# Mutations in a minibinder against NrdH-redoxin

The target was NrdH-redoxin.

Target sequence: MATKIIVYTKNNCPNCMRAKMLLDSCPVEVEIVEKNIEESIEAYDECVNKYESNTAPTFRINGRTIMGFNEGEIMNVLGL

Starting binder sequence: QSIREFMERVKEMSIEELEELLEYLERRKREAEKNGGPSDTYGPLSLVSAFMRYVEDVLEEKKREQQ

Modelled complex:
């Protein structure tokens, strides 16, 4: 089964681009749901208020919130 | 809480009120663009952009209902 990953992004965000490149190269099967917090007030509310993150990108993976492009932490959660 | 209240209020606004709100938000967006922060941080521009998108969607829906 694919691991569902929600990625909260914004416009003009180099680390968001790096995050997408990393996940596209991921050797495990993942389902990526990108939510741009500048194009959806619901996504903004989820990321900022529910998950209490002001950092782009922010990831929701297996019930965990990873704030910022932390490649090591992301790979760790994915078992890599 | 306050975002949900904003969304509810916007849904009750008339087309004219929504157009006036969009003009206000556009000014706020231009101000935020001049004072932009780091690209990996959600700042005033991010909030204003999210609000504008929602207001635009509601306005478009209300105009569609007139047809």
């Amino acid at each position: 089964m694919a691991t569902k990953i929600i990625v909260y992004t914004k416009n003009n965000c180099p680390n968001c681009m790096r995050a997408k490149m990393l996940l596209d190269s991921c050797p495990v099967e993942v389902e990526i749901v990108e939510k741009n917090i500048e194009e959806s007030i619901e996504a903004y509310d989820e990321c900022v208020n529910k998950y209490e993150s002001n950092t782009a990108p922010t990831f929701r993976i297996n019930g965990r919130t990873i704030m910022g492009f932390n490649e090591g932490e992301i790979m760790n959660v994915l078992g890599l | 809480q306050s975002i949900r209240e904003f969304m509810e209020r916007v849904k009750e606004m008339s087309i004219e009120e929504l157009e006036e709100l969009l003009e206000y938000l556009e000014r706020r967006k231009r101000e935020a663009e001049k004072n932009g922060g780091p690209s990996d941080t959600y700042g005033p521009l991010s909030l204003v952009s999210a609000f504008m998108r929602y207001v635009e969607d509601v306005l478009e829906e209300k105009k569609r209902e007139q047809q």

All structures and binding effects described here were inferred by computation rather than measured.

1. When introduced into the starting binder, D40→S/R53→E was predicted to impair binding severely. The binder's loop residue D40 had formed a backbone hydrogen bond with target A56, while R53, in helix 3, had rested against target E39. The mutant could not be placed reliably on the target. A glutamate beside E39 may have caused charge repulsion, but the effects of the two mutations could not be separated.

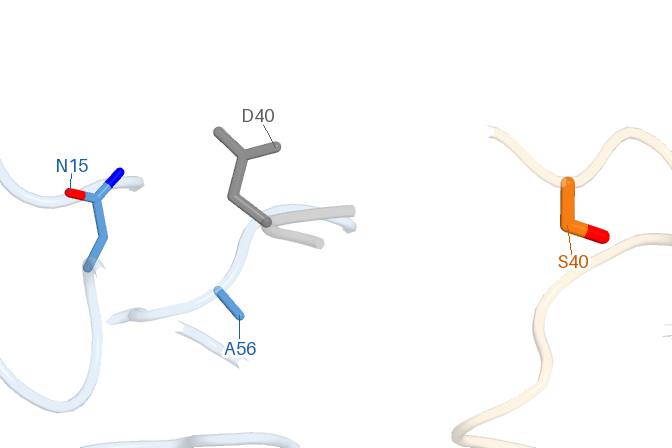
D40→S overlaid on the earlier design's pose, with the old side chain in gray, the new one in orange, and target N15 and A56 in blue. Dashes in these pictures mark polar contacts in a single prediction; only those that persist from model to model count as bonds in the text.

2. Predicted binding by the S49→L mutant surpassed that of the starting design. At this helix 3 position, both serine and leucine touched target E38, and the larger, nonpolar leucine may have covered the glutamate's methylene groups better. Although binder F6 lost its contact with target I41, this mutant became the best design so far.

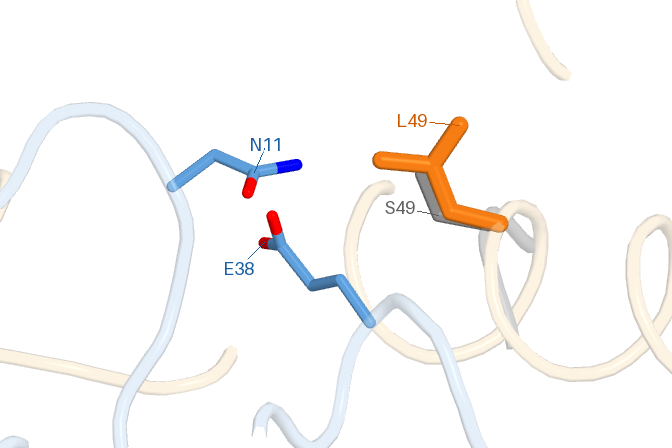
S49→L beside target N11 and E38.

3. Y42→E greatly weakened modelled binding. From the binder's loop, tyrosine had reached target K10, I37, C47, V48, N54, T55 and A56. It had also hydrogen-bonded to the backbone of target Y8 and T55, and paired its own backbone with that of N54. With glutamate, no dependable binding arrangement emerged, probably because a charge was costly to bury in this partly nonpolar pocket.

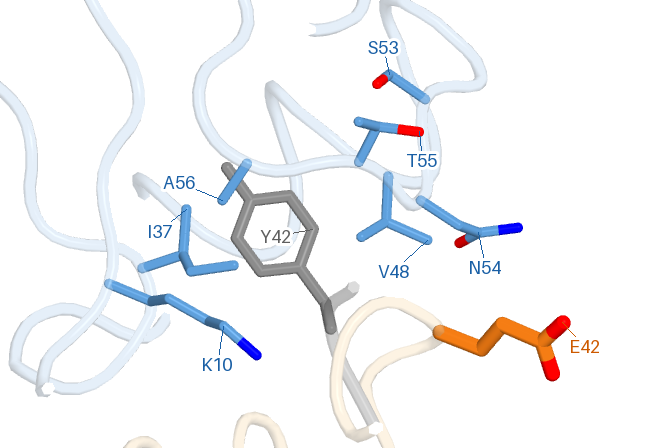
Y42→E among target residues including K10, I37, V48 and N54.

4. When R4→L/R53→A was introduced into the best design so far, predicted binding fell sharply. R4, in binder helix 1, had formed a salt bridge with target D45, and R53 had lain against target E39. The mutant's position on the target was uncertain. Removing both arginines plausibly made the binder a poorer match for this acidic surface, though neither mutation could be blamed individually.

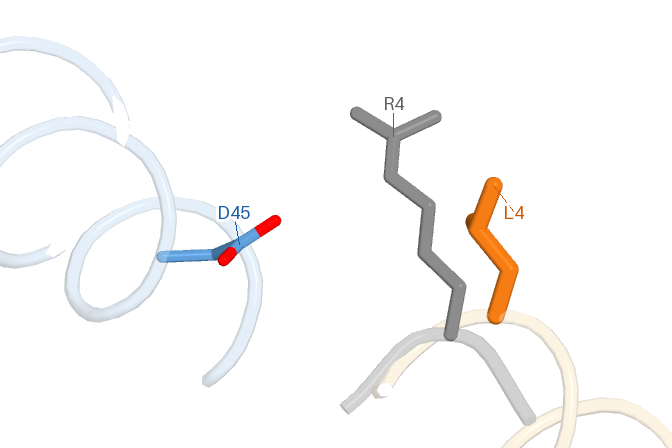
R4→L overlaid on the earlier design's pose, near target D45.

5. Placed in the best design so far, D40→L was predicted to impair binding. Leucine preserved the backbone hydrogen bond with target A56, so the contacts did not explain the decline. A polar side chain may simply have suited this loop position better.

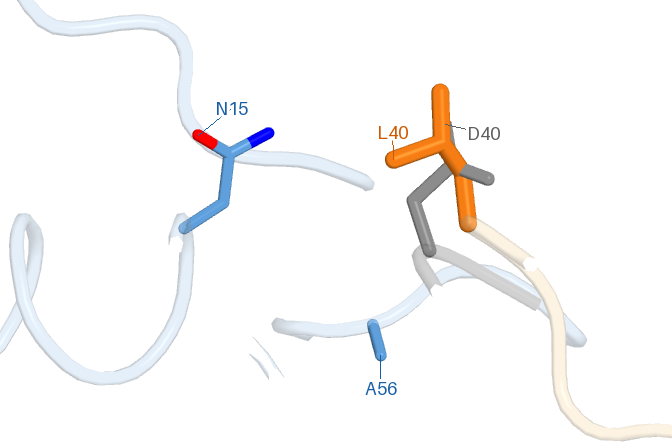
D40→L with target N15 and A56.

6. Computed binding by the Y42→H mutant trailed far behind that of the best design so far. Tyrosine's contacts in the pocket around target I37 and V48 gave way to a complex that could not be modelled with confidence. Histidine retained an aromatic ring, but was perhaps too polar for the site.

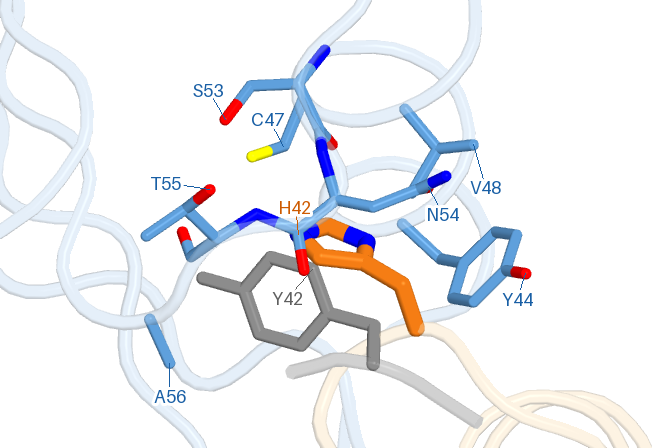
Y42→H overlaid on the earlier design's pose, near target Y44, C47, V48 and N54.

7. A50→D was predicted to weaken binding drastically. The alanine, in binder helix 3, had sat against target I41, whereas the mutant had no well-defined placement. Aspartate probably brought unwelcome bulk and charge up against this hydrophobic residue, close to the target's acidic E38 and E39.

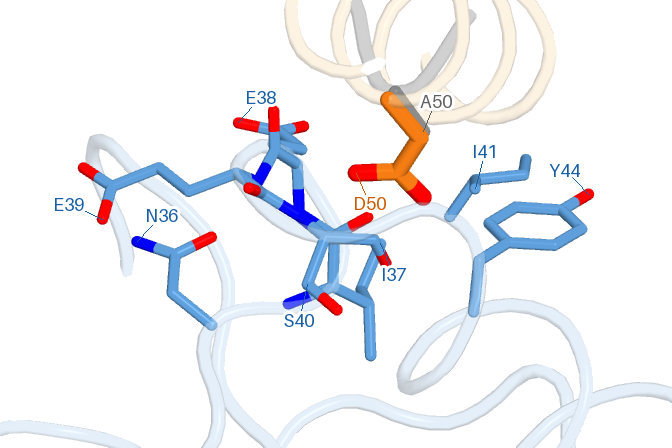
A50→D overlaid on the earlier design's pose, with target residues including E38, E39, I41 and Y44.

8. When Y42→I was introduced into the best design so far, predicted binding improved greatly. Isoleucine kept the backbone pairing with target N54 and the contacts with I37, V48, N54, T55 and A56, and it newly touched target Y44. Tyrosine's side-chain hydrogen bonds and its contacts with target K10 and C47 disappeared, as did the salt bridge from binder R4 to target D45. A compact, branched hydrocarbon apparently fitted the pocket well enough to outweigh these losses. The mutation was carried forward alongside S49→L.

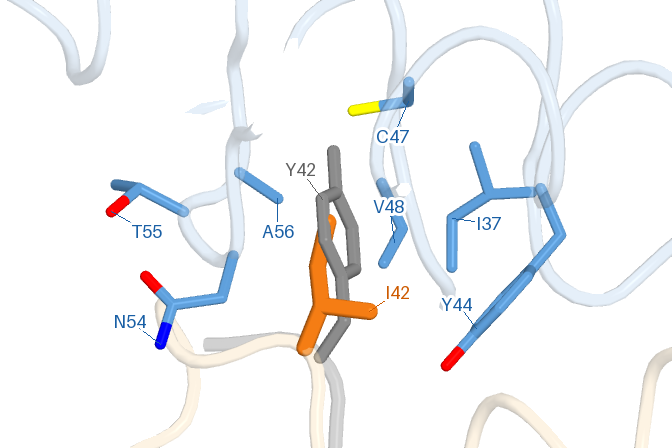
Y42→I among target I37, Y44, C47, V48, N54, T55 and A56.

9. When introduced into this binder, S39→W impaired modelled binding. The loop's backbone hydrogen bond to target K10 persisted, and tryptophan added a contact with target P14. The contacts thus offered no clear reason for the loss, although the bulky ring may have been awkward for the loop to accommodate.

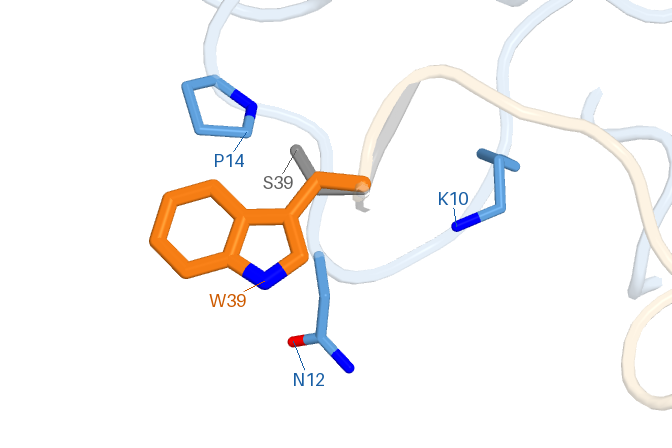
S39→W near target K10, N12 and P14.

10. Predicted binding by the D40→P mutant fell short of that of the best design so far. Proline retained the backbone hydrogen bond with target A56. Nearby, binder P38 met target P14 and binder S39 gained a backbone hydrogen bond with target N12, while binder M7 lost touch with target E42. These shifts suggested that the rigid proline had altered how the binder sat.

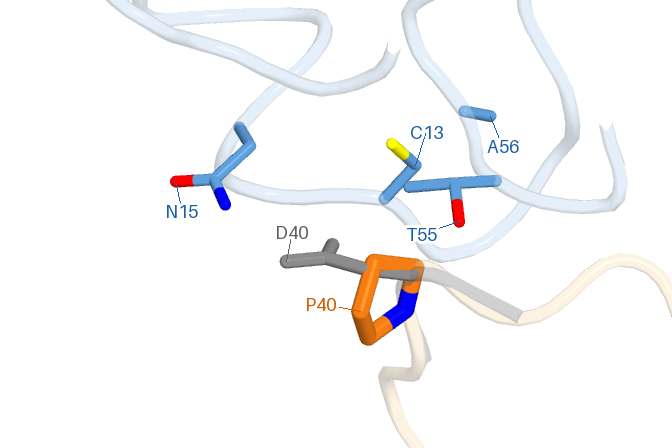
D40→P with target C13, N15, T55 and A56.

11. Y24→E had essentially no effect on computed binding. Neither residue at this position in binder helix 2 made a persistent contact with the target, which probably explained the tolerance. The mutation was not retained.

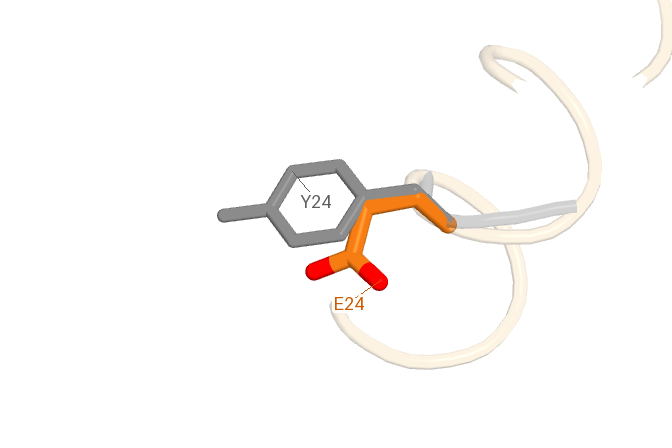
Y24→E, with no target residue close enough to be drawn.

12. When S46→M/L47→V was introduced into the best design so far, binding was predicted to be much weaker. In binder helix 3, methionine touched target K10, I37 and E38 but lacked serine's hydrogen bond to E38. Valine, like leucine, met target Y44. Binder F6 regained target I41, but binder I42 and A50 lost their respective contacts with target Y44 and I41. The missing hydrogen bond or the disturbed packing could have been responsible, and neither mutation was tested alone.

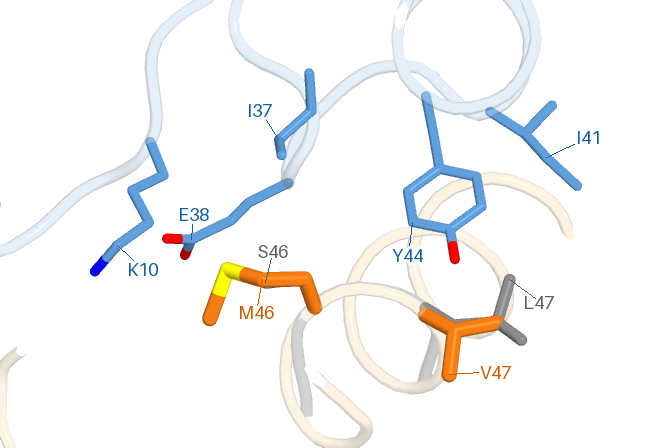
S46→M/L47→V beside target K10, I37, E38, I41 and Y44.

13. Added to the best design so far, G36→P/F51→M improved predicted binding. Binder loop position 36 had no lasting target contact before or after. In helix 3, F51 had leaned on target I41, whereas methionine only grazed it, and binder F6 came back into contact with I41. Proline may have stiffened the loop, or methionine may have let the helices settle differently. Their contributions remained unresolved, and both were carried forward.

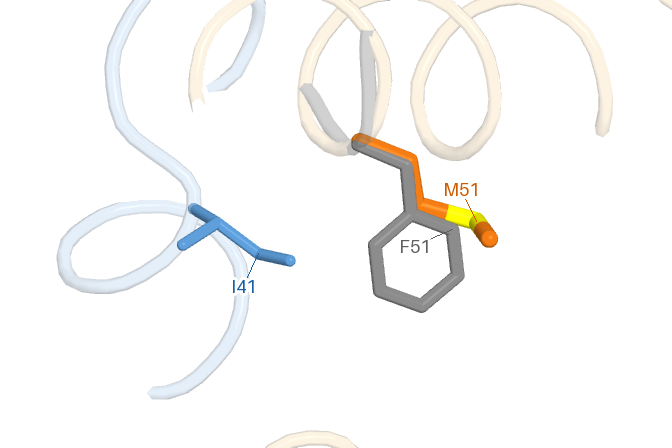
F51→M near target I41.

14. Modelled binding by the D40→H/R53→Y mutant resembled that of the best design so far. Histidine maintained the backbone hydrogen bond with target A56, and tyrosine took over arginine's contact with target E39. The original charges therefore seemed dispensable, at least when replaced together by these residues. The pair was not adopted.

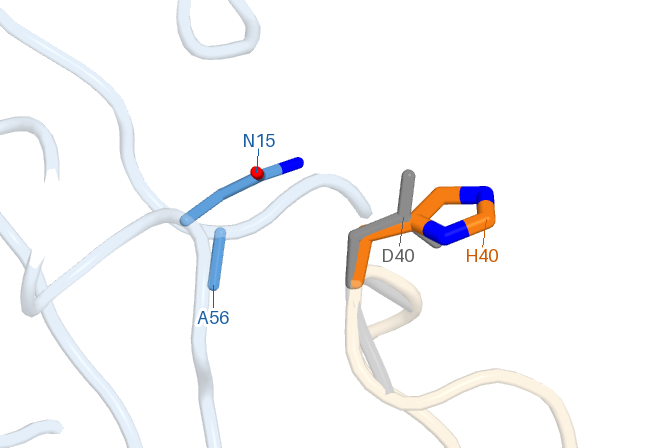
D40→H with target N15 and A56.

15. I42→Q severely weakened predicted binding. Isoleucine had nestled among target I37, Y44 and V48, but glutamine yielded no trustworthy model of the complex. As with glutamate and histidine, the likely cause was a polar side chain in a pocket that favored a hydrophobic one.

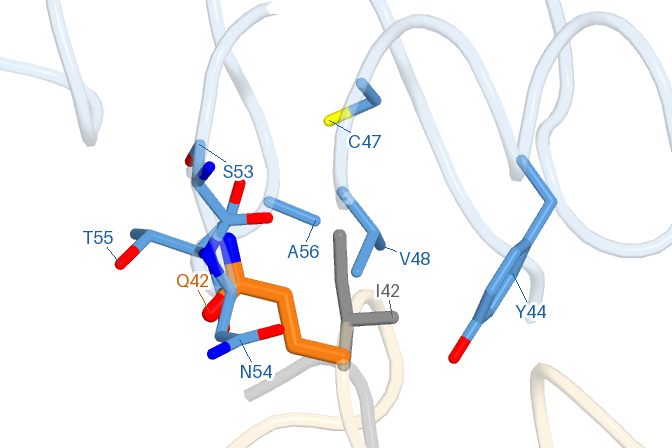
I42→Q overlaid on the earlier design's pose, near target Y44, V48, N54 and A56.

16. When I3→V/S46→T was introduced into the best design so far, computed binding was left essentially unchanged. In binder helix 1, valine still touched target I41 and D45 but no longer reached Y44. Threonine kept the hydrogen bond to target E38, presumably through its hydroxyl group, and added contacts with target I37 and Y44. Binder I42, meanwhile, lost contact with Y44. Neither mutation was kept.

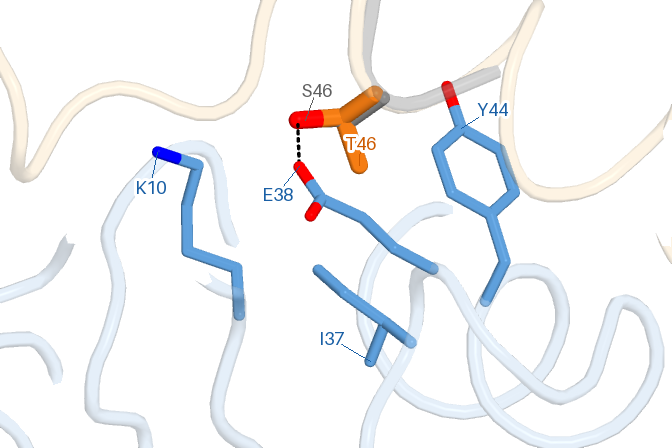
S46→T beside target K10, I37, E38 and Y44.

17. Introduced alone into the best design so far, I3→V had no appreciable effect on predicted binding and was not retained. Valine again preserved the contacts with target I41 and D45 while giving up Y44. Comparison with the preceding mutant suggested that S46→T had also been roughly neutral.

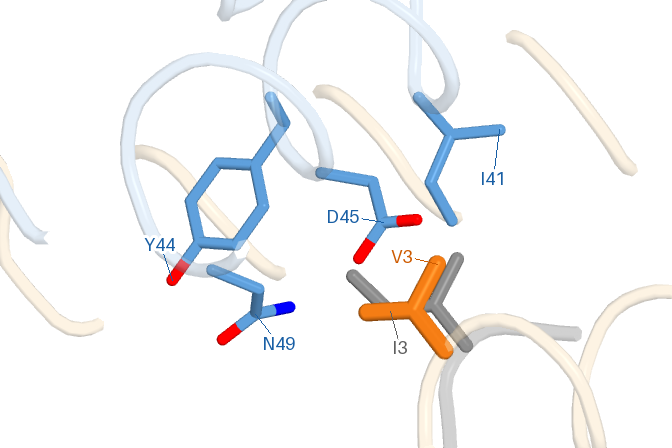
I3→V near target I41, Y44, D45 and N49.

The best design overall was mutant 13, which carried G36→P/Y42→I/S49→L/F51→M and was predicted to bind far better than the starting design.

Final binder sequence: QSIREFMERVKEMSIEELEELLEYLERRKREAEKNPGPSDTIGPLSLVLAMMRYVEDVLEEKKREQQ

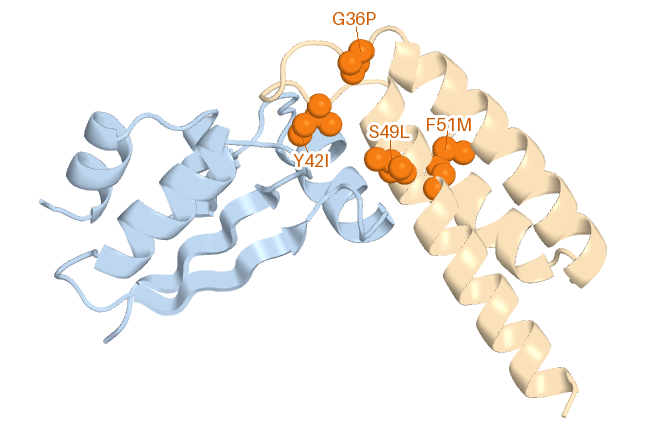
The final complex, with the target in pale blue, the binder in pale orange, and side chains that differ from the start as orange spheres.

The predictions favored a hydrophobic anchor at binder position 42, in the pocket formed by target I37, Y44, V48 and N54 to A56. Isoleucine was the best residue tried there. The surrounding loop was held by backbone hydrogen bonds from binder positions 39, 40 and 42 to target K10, A56 and N54. A second patch, around target I41 and Y44, was covered by the largely nonpolar binder residues I3, F6, M7, L47, A50 and Y54, with valine also acceptable at position 3. Along target E38 and E39, the better-rated binders had a small hydroxyl-bearing residue at 46, leucine at 49, and arginine or tyrosine at 53. Binder P36 and M51 were favored as a pair.

The predictions disfavored glutamate, histidine or glutamine at binder position 42, aspartate at 50, tryptophan at 39, and leucine or proline at 40. They also disfavored D40→S/R53→E, R4→L/R53→A and S46→M/L47→V, each tested only in combination. Overall, they rewarded well-fitted nonpolar side chains at the target's hydrophobic sites, while extra contacts alone did not ensure better predicted binding.